# Design review of a minibinder against a DUF309 domain-containing protein

The target is a DUF309 domain-containing protein from Chloroflexota, possibly one domain of it: MAEQLQFDLIAAHKFFSADNFDKTWEYIEKEDRSHDDNLNMLHASIASLWHWSQREDATPKNLSVGYWQVSRVFSLIGQPEIARMYGLLALKHAETLEPFYKGYAYESLARAEALANNRVVTKHYLEKAHEMVSRTANEEDRRLLSKDLETIR

The starting binder has 93 residues: SRVDRLVERVKRLLDEYPFETVLQKIKALGDEMDNDEFAELLLSLADSMTPEQFAEFAIKFYEKTRQDSPVLFVLASNKFSEENEERILRAMS

A model of the two together, with the target as the first chain:
């Protein structure tokens, strides 16, 4: 039997998709994450992505960025195979987007593969990401993506 | 480079011989290459093969190296039918 809803689900998904995205960033920027910090960062990133997936107004851009953030979180906690999976999902949803977003999907893949010590594939993803930098019209966006790419070893 | 020369050699073979013959040559080359070199060969030849030919190469590559990430790169970078993607992914599972 259907249960009666006690609150506005549409508003809840809107709030929690954004709120958990912001919370994830706070954890990402934290310098000395504890084990509990890593778990909470992971939970927030997944919760954000899941709430985005429940929104009828979610765009490919929203999903690509959400998948990108989850990929970055898995790289930060040392799980490159899972980071790759989410990076591929970010890239899929970026297929029709501006070069900036496709470039960040490639950045997440390069980061995951570098963590896995897959040097050849890392080089090729970096080449793809740098191609997207050159096609990104906005100067600040180029600078942001280039800065992140420089941190990949 | 060595891999660049091998890529050009294999491209010529693809023009001159049936694919099964060329695939046997690629397998022999893979037995003599380290995994990084073989991954570069895979990545460099992807655009020179049909999706069906690439699927056969990718399967042999995976059997030798047990590395899925170079194959996933090609799948993400090129357009493949659902059938060809499924075939490749199933072989690597």
């Amino acid at each position: 039997m259907a249960e009666q809803l006690q609150f506005d689900l549409i508003a809840a998904h809107k709030f929690f998709s954004a709120d958990n995205f912001d919370k994830t960033w706070e954890y990402i920027e934290k310098e000395d994450r504890s084990h509990d910090d890593n778990l909470n960062m992971l939970h927030a990133s997944i919760a954000s992505l899941w709430h985005w997936s429940q929104r009828e107004d979610a765009t490919p851009k929203n999903l690509s960025v959400g998948y990108w953030q989850v990929s970055r979180v898995f790289s930060l906690i040392g799980q490159p195979e899972i980071a790759r999976m989410y990076g591929l999902l970010a890239l899929k949803h970026a297929e029709t987007l501006e070069p900036f977003y496709k470039g960040y999907a490639y950045e997440s893949l390069a980061r995951a593969e570098a963590l896995a010590n897959n040097r050849v594939v890392t080089k090729h993803y970096l080449e793809k990401a740098h191609e997207m930098v050159s096609r990104t019209a906005n100067e600040e966006d180029r600078r942001l993506l280039s800065k992140d790419l420089e941190t990949i070893r | 480079s060595r891999v660049d020369r091998l890529v050009e050699r294999v491209k010529r073979l693809l023009d001159e011989y049936p694919f099964e013959t060329v695939l046997q040559k690629i397998k022999a080359l893979g037995d003599e290459m380290d995994n990084d070199e073989f991954a570069e060969l895979l990545l460099s030849l992807a655009d020179s093969m049909t999706p069906e030919q690439f699927a056969e190469f990718a399967i042999k590559f995976y059997e030798k190296t047990r590395q899925d990430s170079p194959v996933l790169f090609v799948l993400a970078s090129n357009k493949f039918s659902e059938e060809n993607e499924e075939r490749i992914l199933r072989a690597m599972s």

The site is mostly helical, with nonpolar side chains set among basic ones. At the start, the binder's helix 3 places Asp36 against target Arg119 and Val120, and Glu40 and Leu43 against target His124. From helix 5, binder Asp68 and Ser69 meet target Arg84, Pro70 meets Val121, Leu72 meets Leu88, and Phe73 meets His124, Tyr125 and Lys128.

The structures are modelled, and all effects on binding are computed from them rather than measured. Every change is to the binder, and each design is built on and compared with the best so far, called the reference.

1. Serine 69, which rests against target Arg84 from helix 5, changes to tyrosine. Predicted binding is greatly reduced. No reliable binding position emerges, perhaps because the ring needs more room than the small serine occupies.

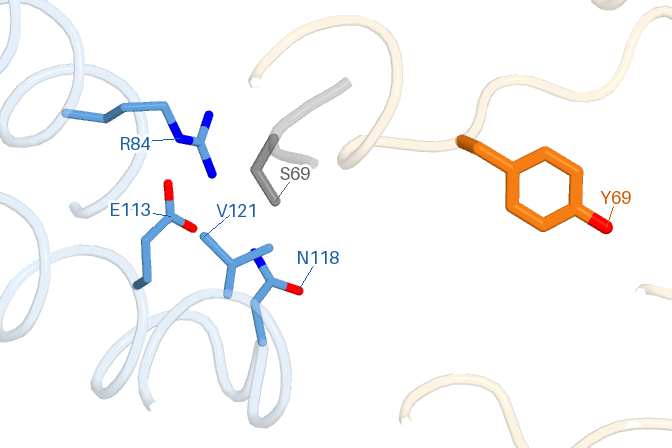
Serine 69 (gray) to tyrosine (orange), overlaid on the reference pose, with target Arg84, Glu113, Asn118 and Val121 in blue. Here and below, any dashes link polar atoms that lie close in one sampled model; some don't hold up in repeat predictions, and the text doesn't count them.

2. Methionine 33 changes to leucine in a loop, and glutamate 52 to aspartate in helix 4. Neither original residue keeps contact with the target. Predicted binding is improved, and both changes enter the reference. The new residues also stay off the target, and binder Asp36 loses its salt bridge to Arg119. The contacts do not explain the gain, and neither change can be credited alone.

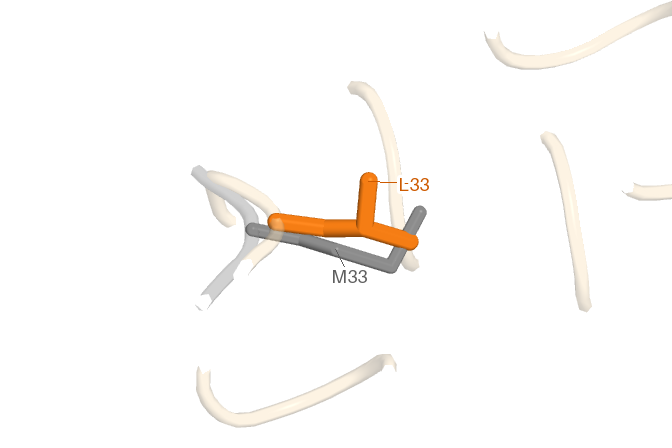
Methionine 33 to leucine, with no target residue near enough to draw.

3. Lysine 79, a loop residue that grazes target Glu95, changes to glutamate. The calculation favors this design, which becomes the reference. Binder Glu79 now sits near the like charge of Glu95, normally a repulsive arrangement, so the local chemistry does not account for the result.

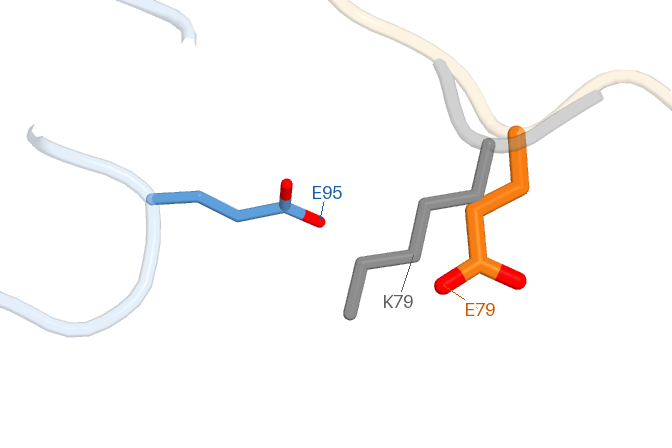
Lysine 79 to glutamate, beside target Glu95.

4. Glutamate 40 changes to serine in helix 3, and alanine 76 to leucine in helix 5. In the reference, Glu40 lies against target Val120 and His124, forms a salt bridge with Lys123 and hydrogen-bonds to His124, while Ala76 brushes target Leu88 and Leu91. Predicted binding is sharply reduced. Ser40 only skims Val120, and Leu76 finds no lasting partner. Binder Asp36 gains hydrogen bonds to the backbone of target Arg119 and Val120, but Phe73 loses target Lys128. Losing the glutamate's polar bonds is a plausible cost, though the leucine may contribute too.

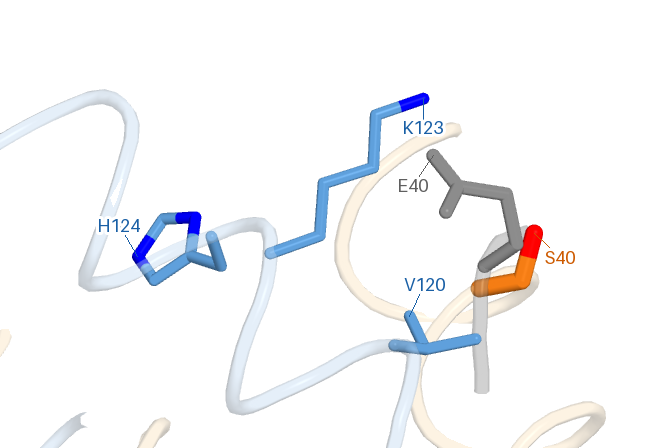
Glutamate 40 to serine, with target Val120, Lys123 and His124.

5. Phenylalanine 73, whose ring on helix 5 nestles against target His124, Tyr125 and Lys128, changes to arginine. This is strongly disfavored by the calculation, and the binder cannot be placed with confidence. Arginine probably sacrifices aromatic packing while bringing positive charge close to Lys128.

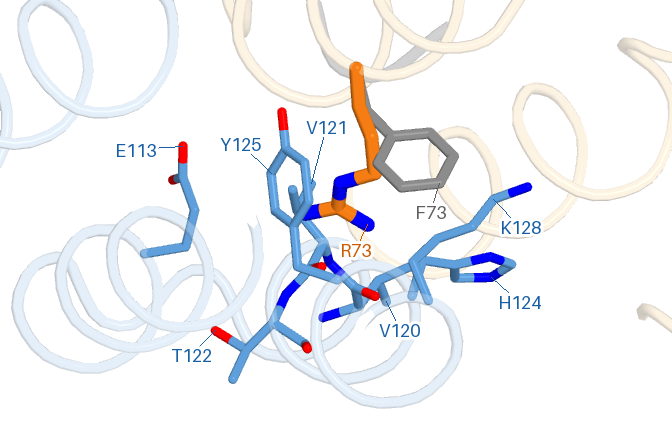
Phenylalanine 73 to arginine, overlaid on the reference pose, with target residues including His124, Tyr125 and Lys128.

6. Phenylalanine 73 changes to glutamate, facing the same three target residues. Predicted binding is greatly reduced, with no dependable model of the complex. An acid could in principle pair with Lys128, so the poor showing of both charges suggests that this patch needs a broad nonpolar surface.

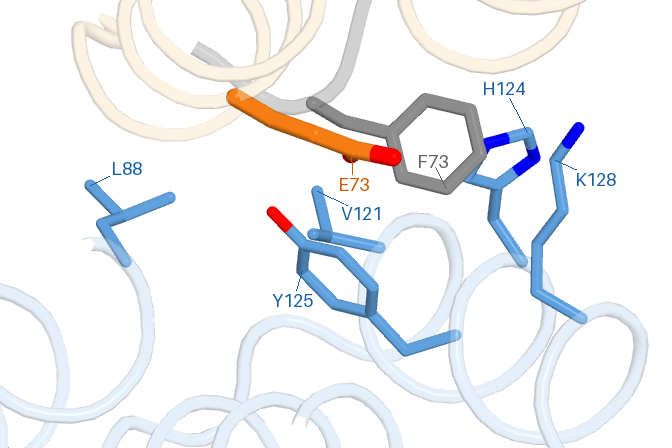
Phenylalanine 73 to glutamate, with target Leu88, Val121, His124, Tyr125 and Lys128.

7. Glutamate 40, the partner of target Lys123 and His124, changes to lysine, and proline 70, seated on target Val121 from helix 5, to glutamine. The calculation strongly disfavors the pair and leaves the binding position uncertain. Lysine may repel Lys123, and glutamine may spoil a compact nonpolar contact, but their effects cannot be separated.

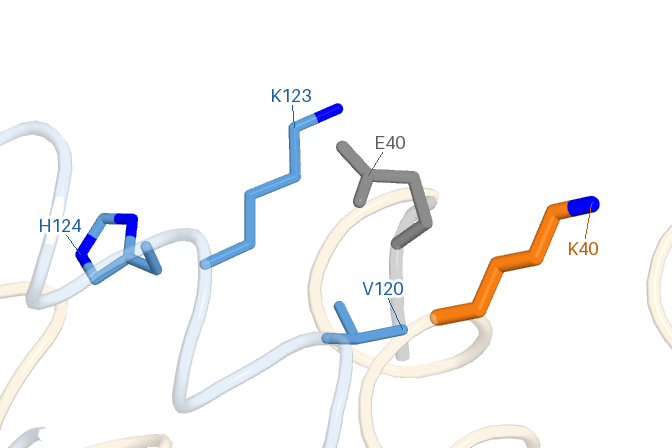
Glutamate 40 to lysine, with target Val120, Lys123 and His124.

8. Glutamate 56, on helix 4 and without a regular target contact, changes to aspartate. Predicted binding is essentially unchanged, and the reference keeps Glu56. Aspartate likewise stays clear of the target, so shortening the side chain while keeping its charge probably matters little here.

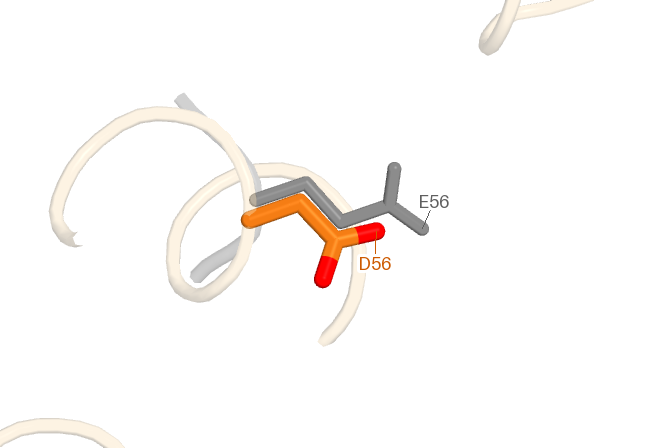
Glutamate 56 to aspartate, with no target residue near enough to draw.

9. Alanine 76, in light contact with target Leu88 and Leu91, changes to isoleucine. Predicted binding is much reduced. The binder sits differently, and Ile76 holds no stable contact. Although the neighboring leucines look inviting for a larger nonpolar group, neither this residue nor the leucine of design 4 engages them, which suggests that space is limited.

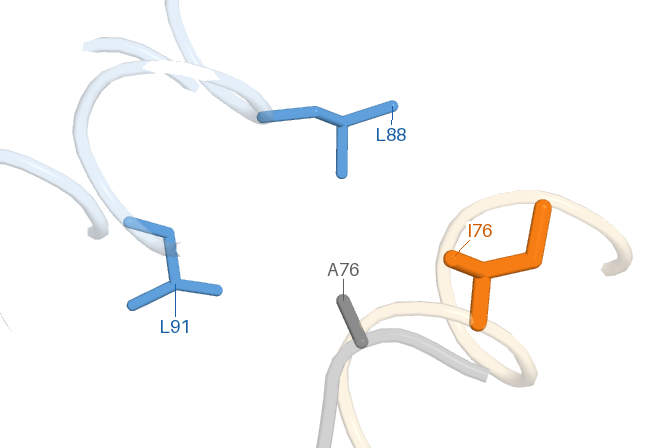
Alanine 76 to isoleucine, with target Leu88 and Leu91.

10. Alanine 39, which just reaches target Val120 from helix 3, changes to arginine. The design is heavily disfavored by the calculation and has no well-defined placement. A long, charged side chain is probably hard to accommodate beside the target's Val120 and Val121.

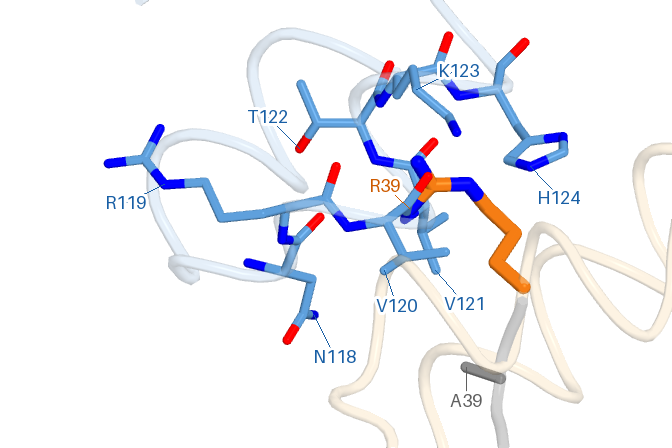
Alanine 39 to arginine, overlaid on the reference pose, with target Asn118 through His124.

11. Glutamate 40, which contacts target Val120, Lys123 and His124, changes to histidine. Predicted binding is greatly reduced, and the modelled arrangement is unreliable. Histidine can hydrogen-bond but offers Lys123 no negative charge. This single change points to the glutamate's charge and reach as important.

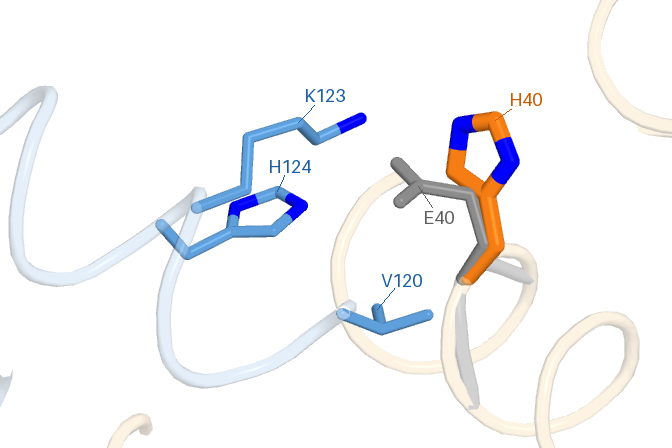
Glutamate 40 to histidine, overlaid on the reference pose, with target Val120, Lys123 and His124.

12. Aspartate 36, lying against target Val120 from helix 3, changes to isoleucine. The calculation strongly disfavors it and gives no trustworthy complex. Isoleucine might seem a good match for valine, but aspartate bonds to target Arg119 or the nearby backbone in some other designs, so a small polar group may suit this spot better.

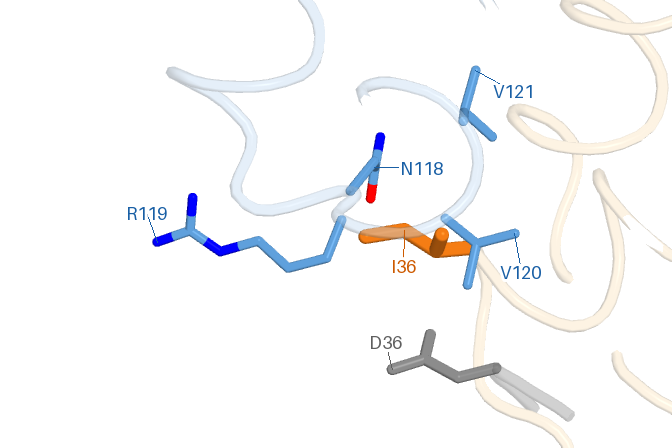
Aspartate 36 to isoleucine, overlaid on the reference pose, with target Asn118 through Val121.

13. Alanine 39 changes to valine, and leucine 72 to tryptophan. Ala39 grazes target Val120, while Leu72 on helix 5 now only brushes target Arg84, Leu88 and Tyr125. Predicted binding is sharply reduced. Both new residues fit more closely, Val39 against target Val120 and Val121, and Trp72 against target Arg84, Met85 and Leu88. Binder Asn35 and Asp36 also gain contacts. However, Glu40 loses its salt bridge to Lys123 and its hold on His124. The added bulk may shift helix 3 at the expense of those bonds, though either change could be responsible.

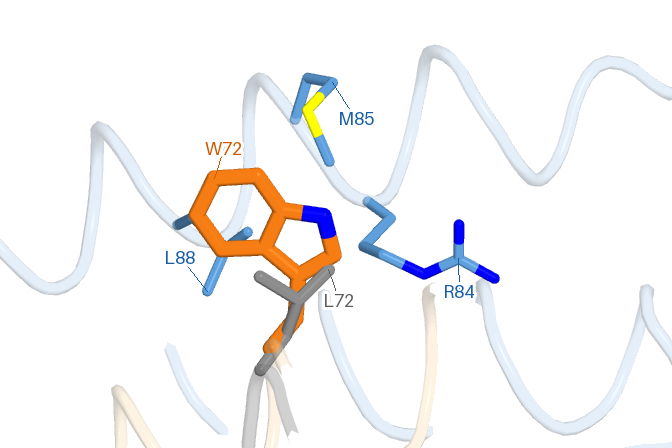
Leucine 72 to tryptophan, with target Arg84, Met85 and Leu88.

14. Aspartate 36, the neighbor of target Val120, changes to proline. This design is strongly disfavored by the calculation, and its binding position is unresolved. Like isoleucine, proline removes the carboxylate, which may be the shared cost. It could also distort the backbone of helix 3.

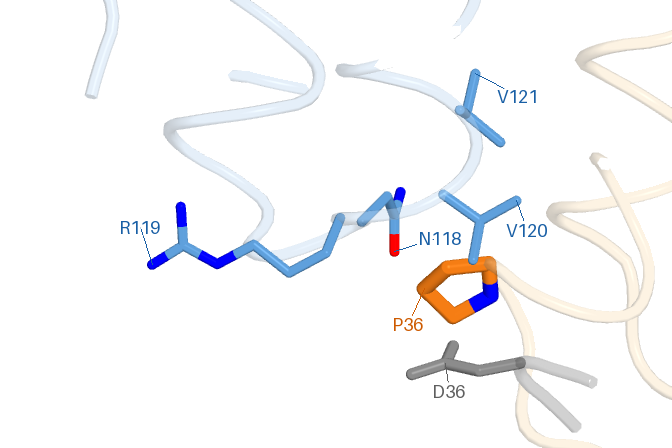
Aspartate 36 to proline, overlaid on the reference pose, with target Asn118 through Val121.

15. Phenylalanine 54, on helix 4 with no sustained target contact, changes to leucine. Predicted binding is improved, making this the reference. Leu54 also stays off the target, but binder Leu43 gains a contact with target Val121. The smaller side chain may let the binder's helices settle differently, an indirect effect on the interface.

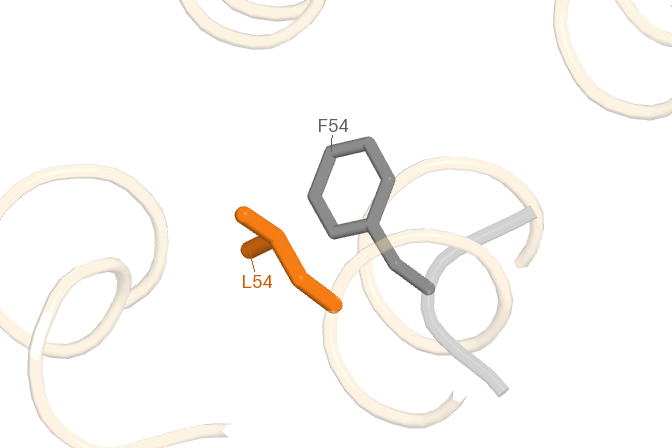
Phenylalanine 54 to leucine, with no target residue near enough to draw.

16. Glutamate 40, still resting on target Val120 and bonded to Lys123 and His124, changes to tyrosine. Predicted binding is much reduced. Tyr40 makes only glancing contact with all three, without the salt bridge or hydrogen bond. As with the other replacements here, the missing carboxylate is the likely cause.

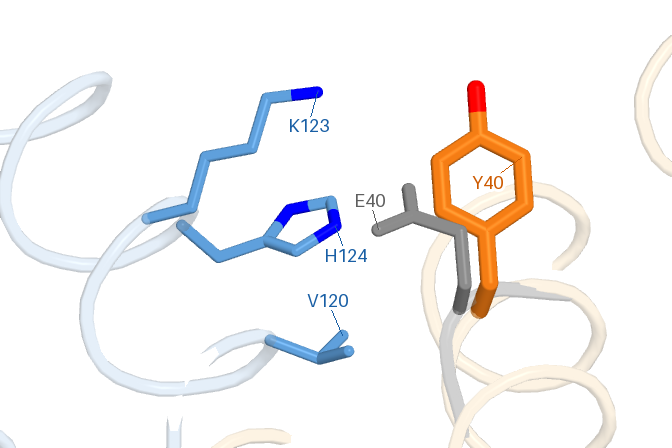
Glutamate 40 to tyrosine, with target Val120, Lys123 and His124.

17. Serine 69 changes to phenylalanine and serine 77 to methionine, both on helix 5. In the reference, Ser69 hydrogen-bonds to target Glu113, and Ser77 lightly touches target Tyr106, Tyr125 and Lys128. The calculation strongly disfavors the pair and finds no convincing placement. Phenylalanine cannot make that hydrogen bond and may crowd the site, as suggested for tyrosine in design 1. The methionine's share is unknown.

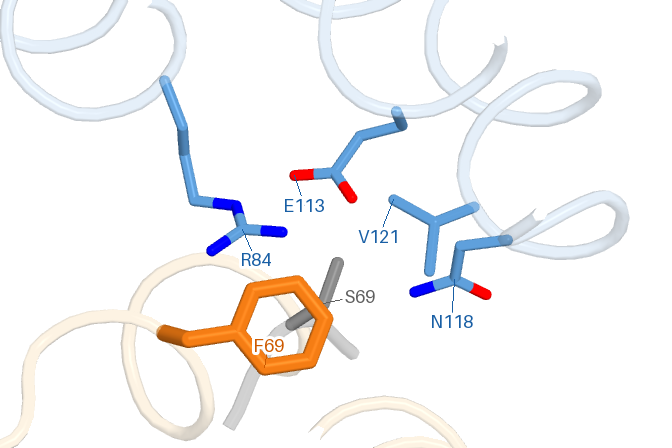
Serine 69 to phenylalanine, with target Arg84, Glu113, Asn118 and Val121.

Design 15 is the best overall, with a confidently modelled interface and predicted binding greatly improved over the start. It carries methionine 33 to leucine, glutamate 52 to aspartate, phenylalanine 54 to leucine and lysine 79 to glutamate.

Its sequence is: SRVDRLVERVKRLLDEYPFETVLQKIKALGDELDNDEFAELLLSLADSMTPDQLAEFAIKFYEKTRQDSPVLFVLASNEFSEENEERILRAMS

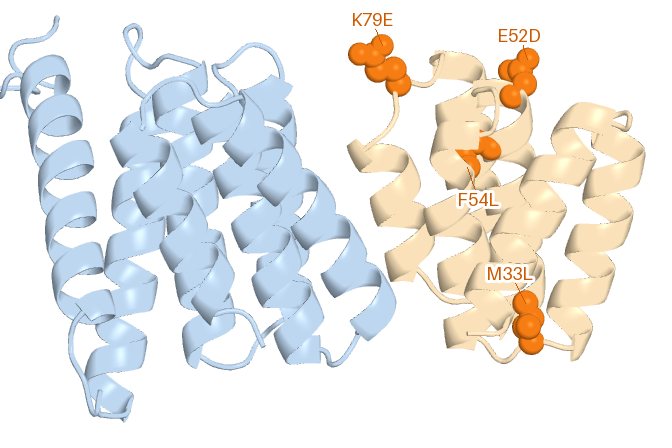
The final complex, with the target pale blue, the binder pale orange and side chains that differ from the start as orange spheres.

The predictions favor an interface carried by binder helices 3 and 5. On helix 3, they favor glutamate at 40 to engage target Lys123 and His124, and aspartate at 36 beside target Val120. On helix 5, they favor phenylalanine at 73 against target His124, Tyr125 and Lys128, and a small polar serine at 69 near target Glu113. Binder Leu43 and Pro70 provide nonpolar contact with target Val121, though neither is tested alone.

The changes to avoid, by the same predictions, are removing the acid at 36 or 40, putting a charge at 73, and adding bulk at 39, 69 or 76. Extra packing appears to be a poor trade when it displaces Glu40. The computed gains all come from outside the main contacts, so the favored binder keeps that face intact and varies the loops and helix 4 around it.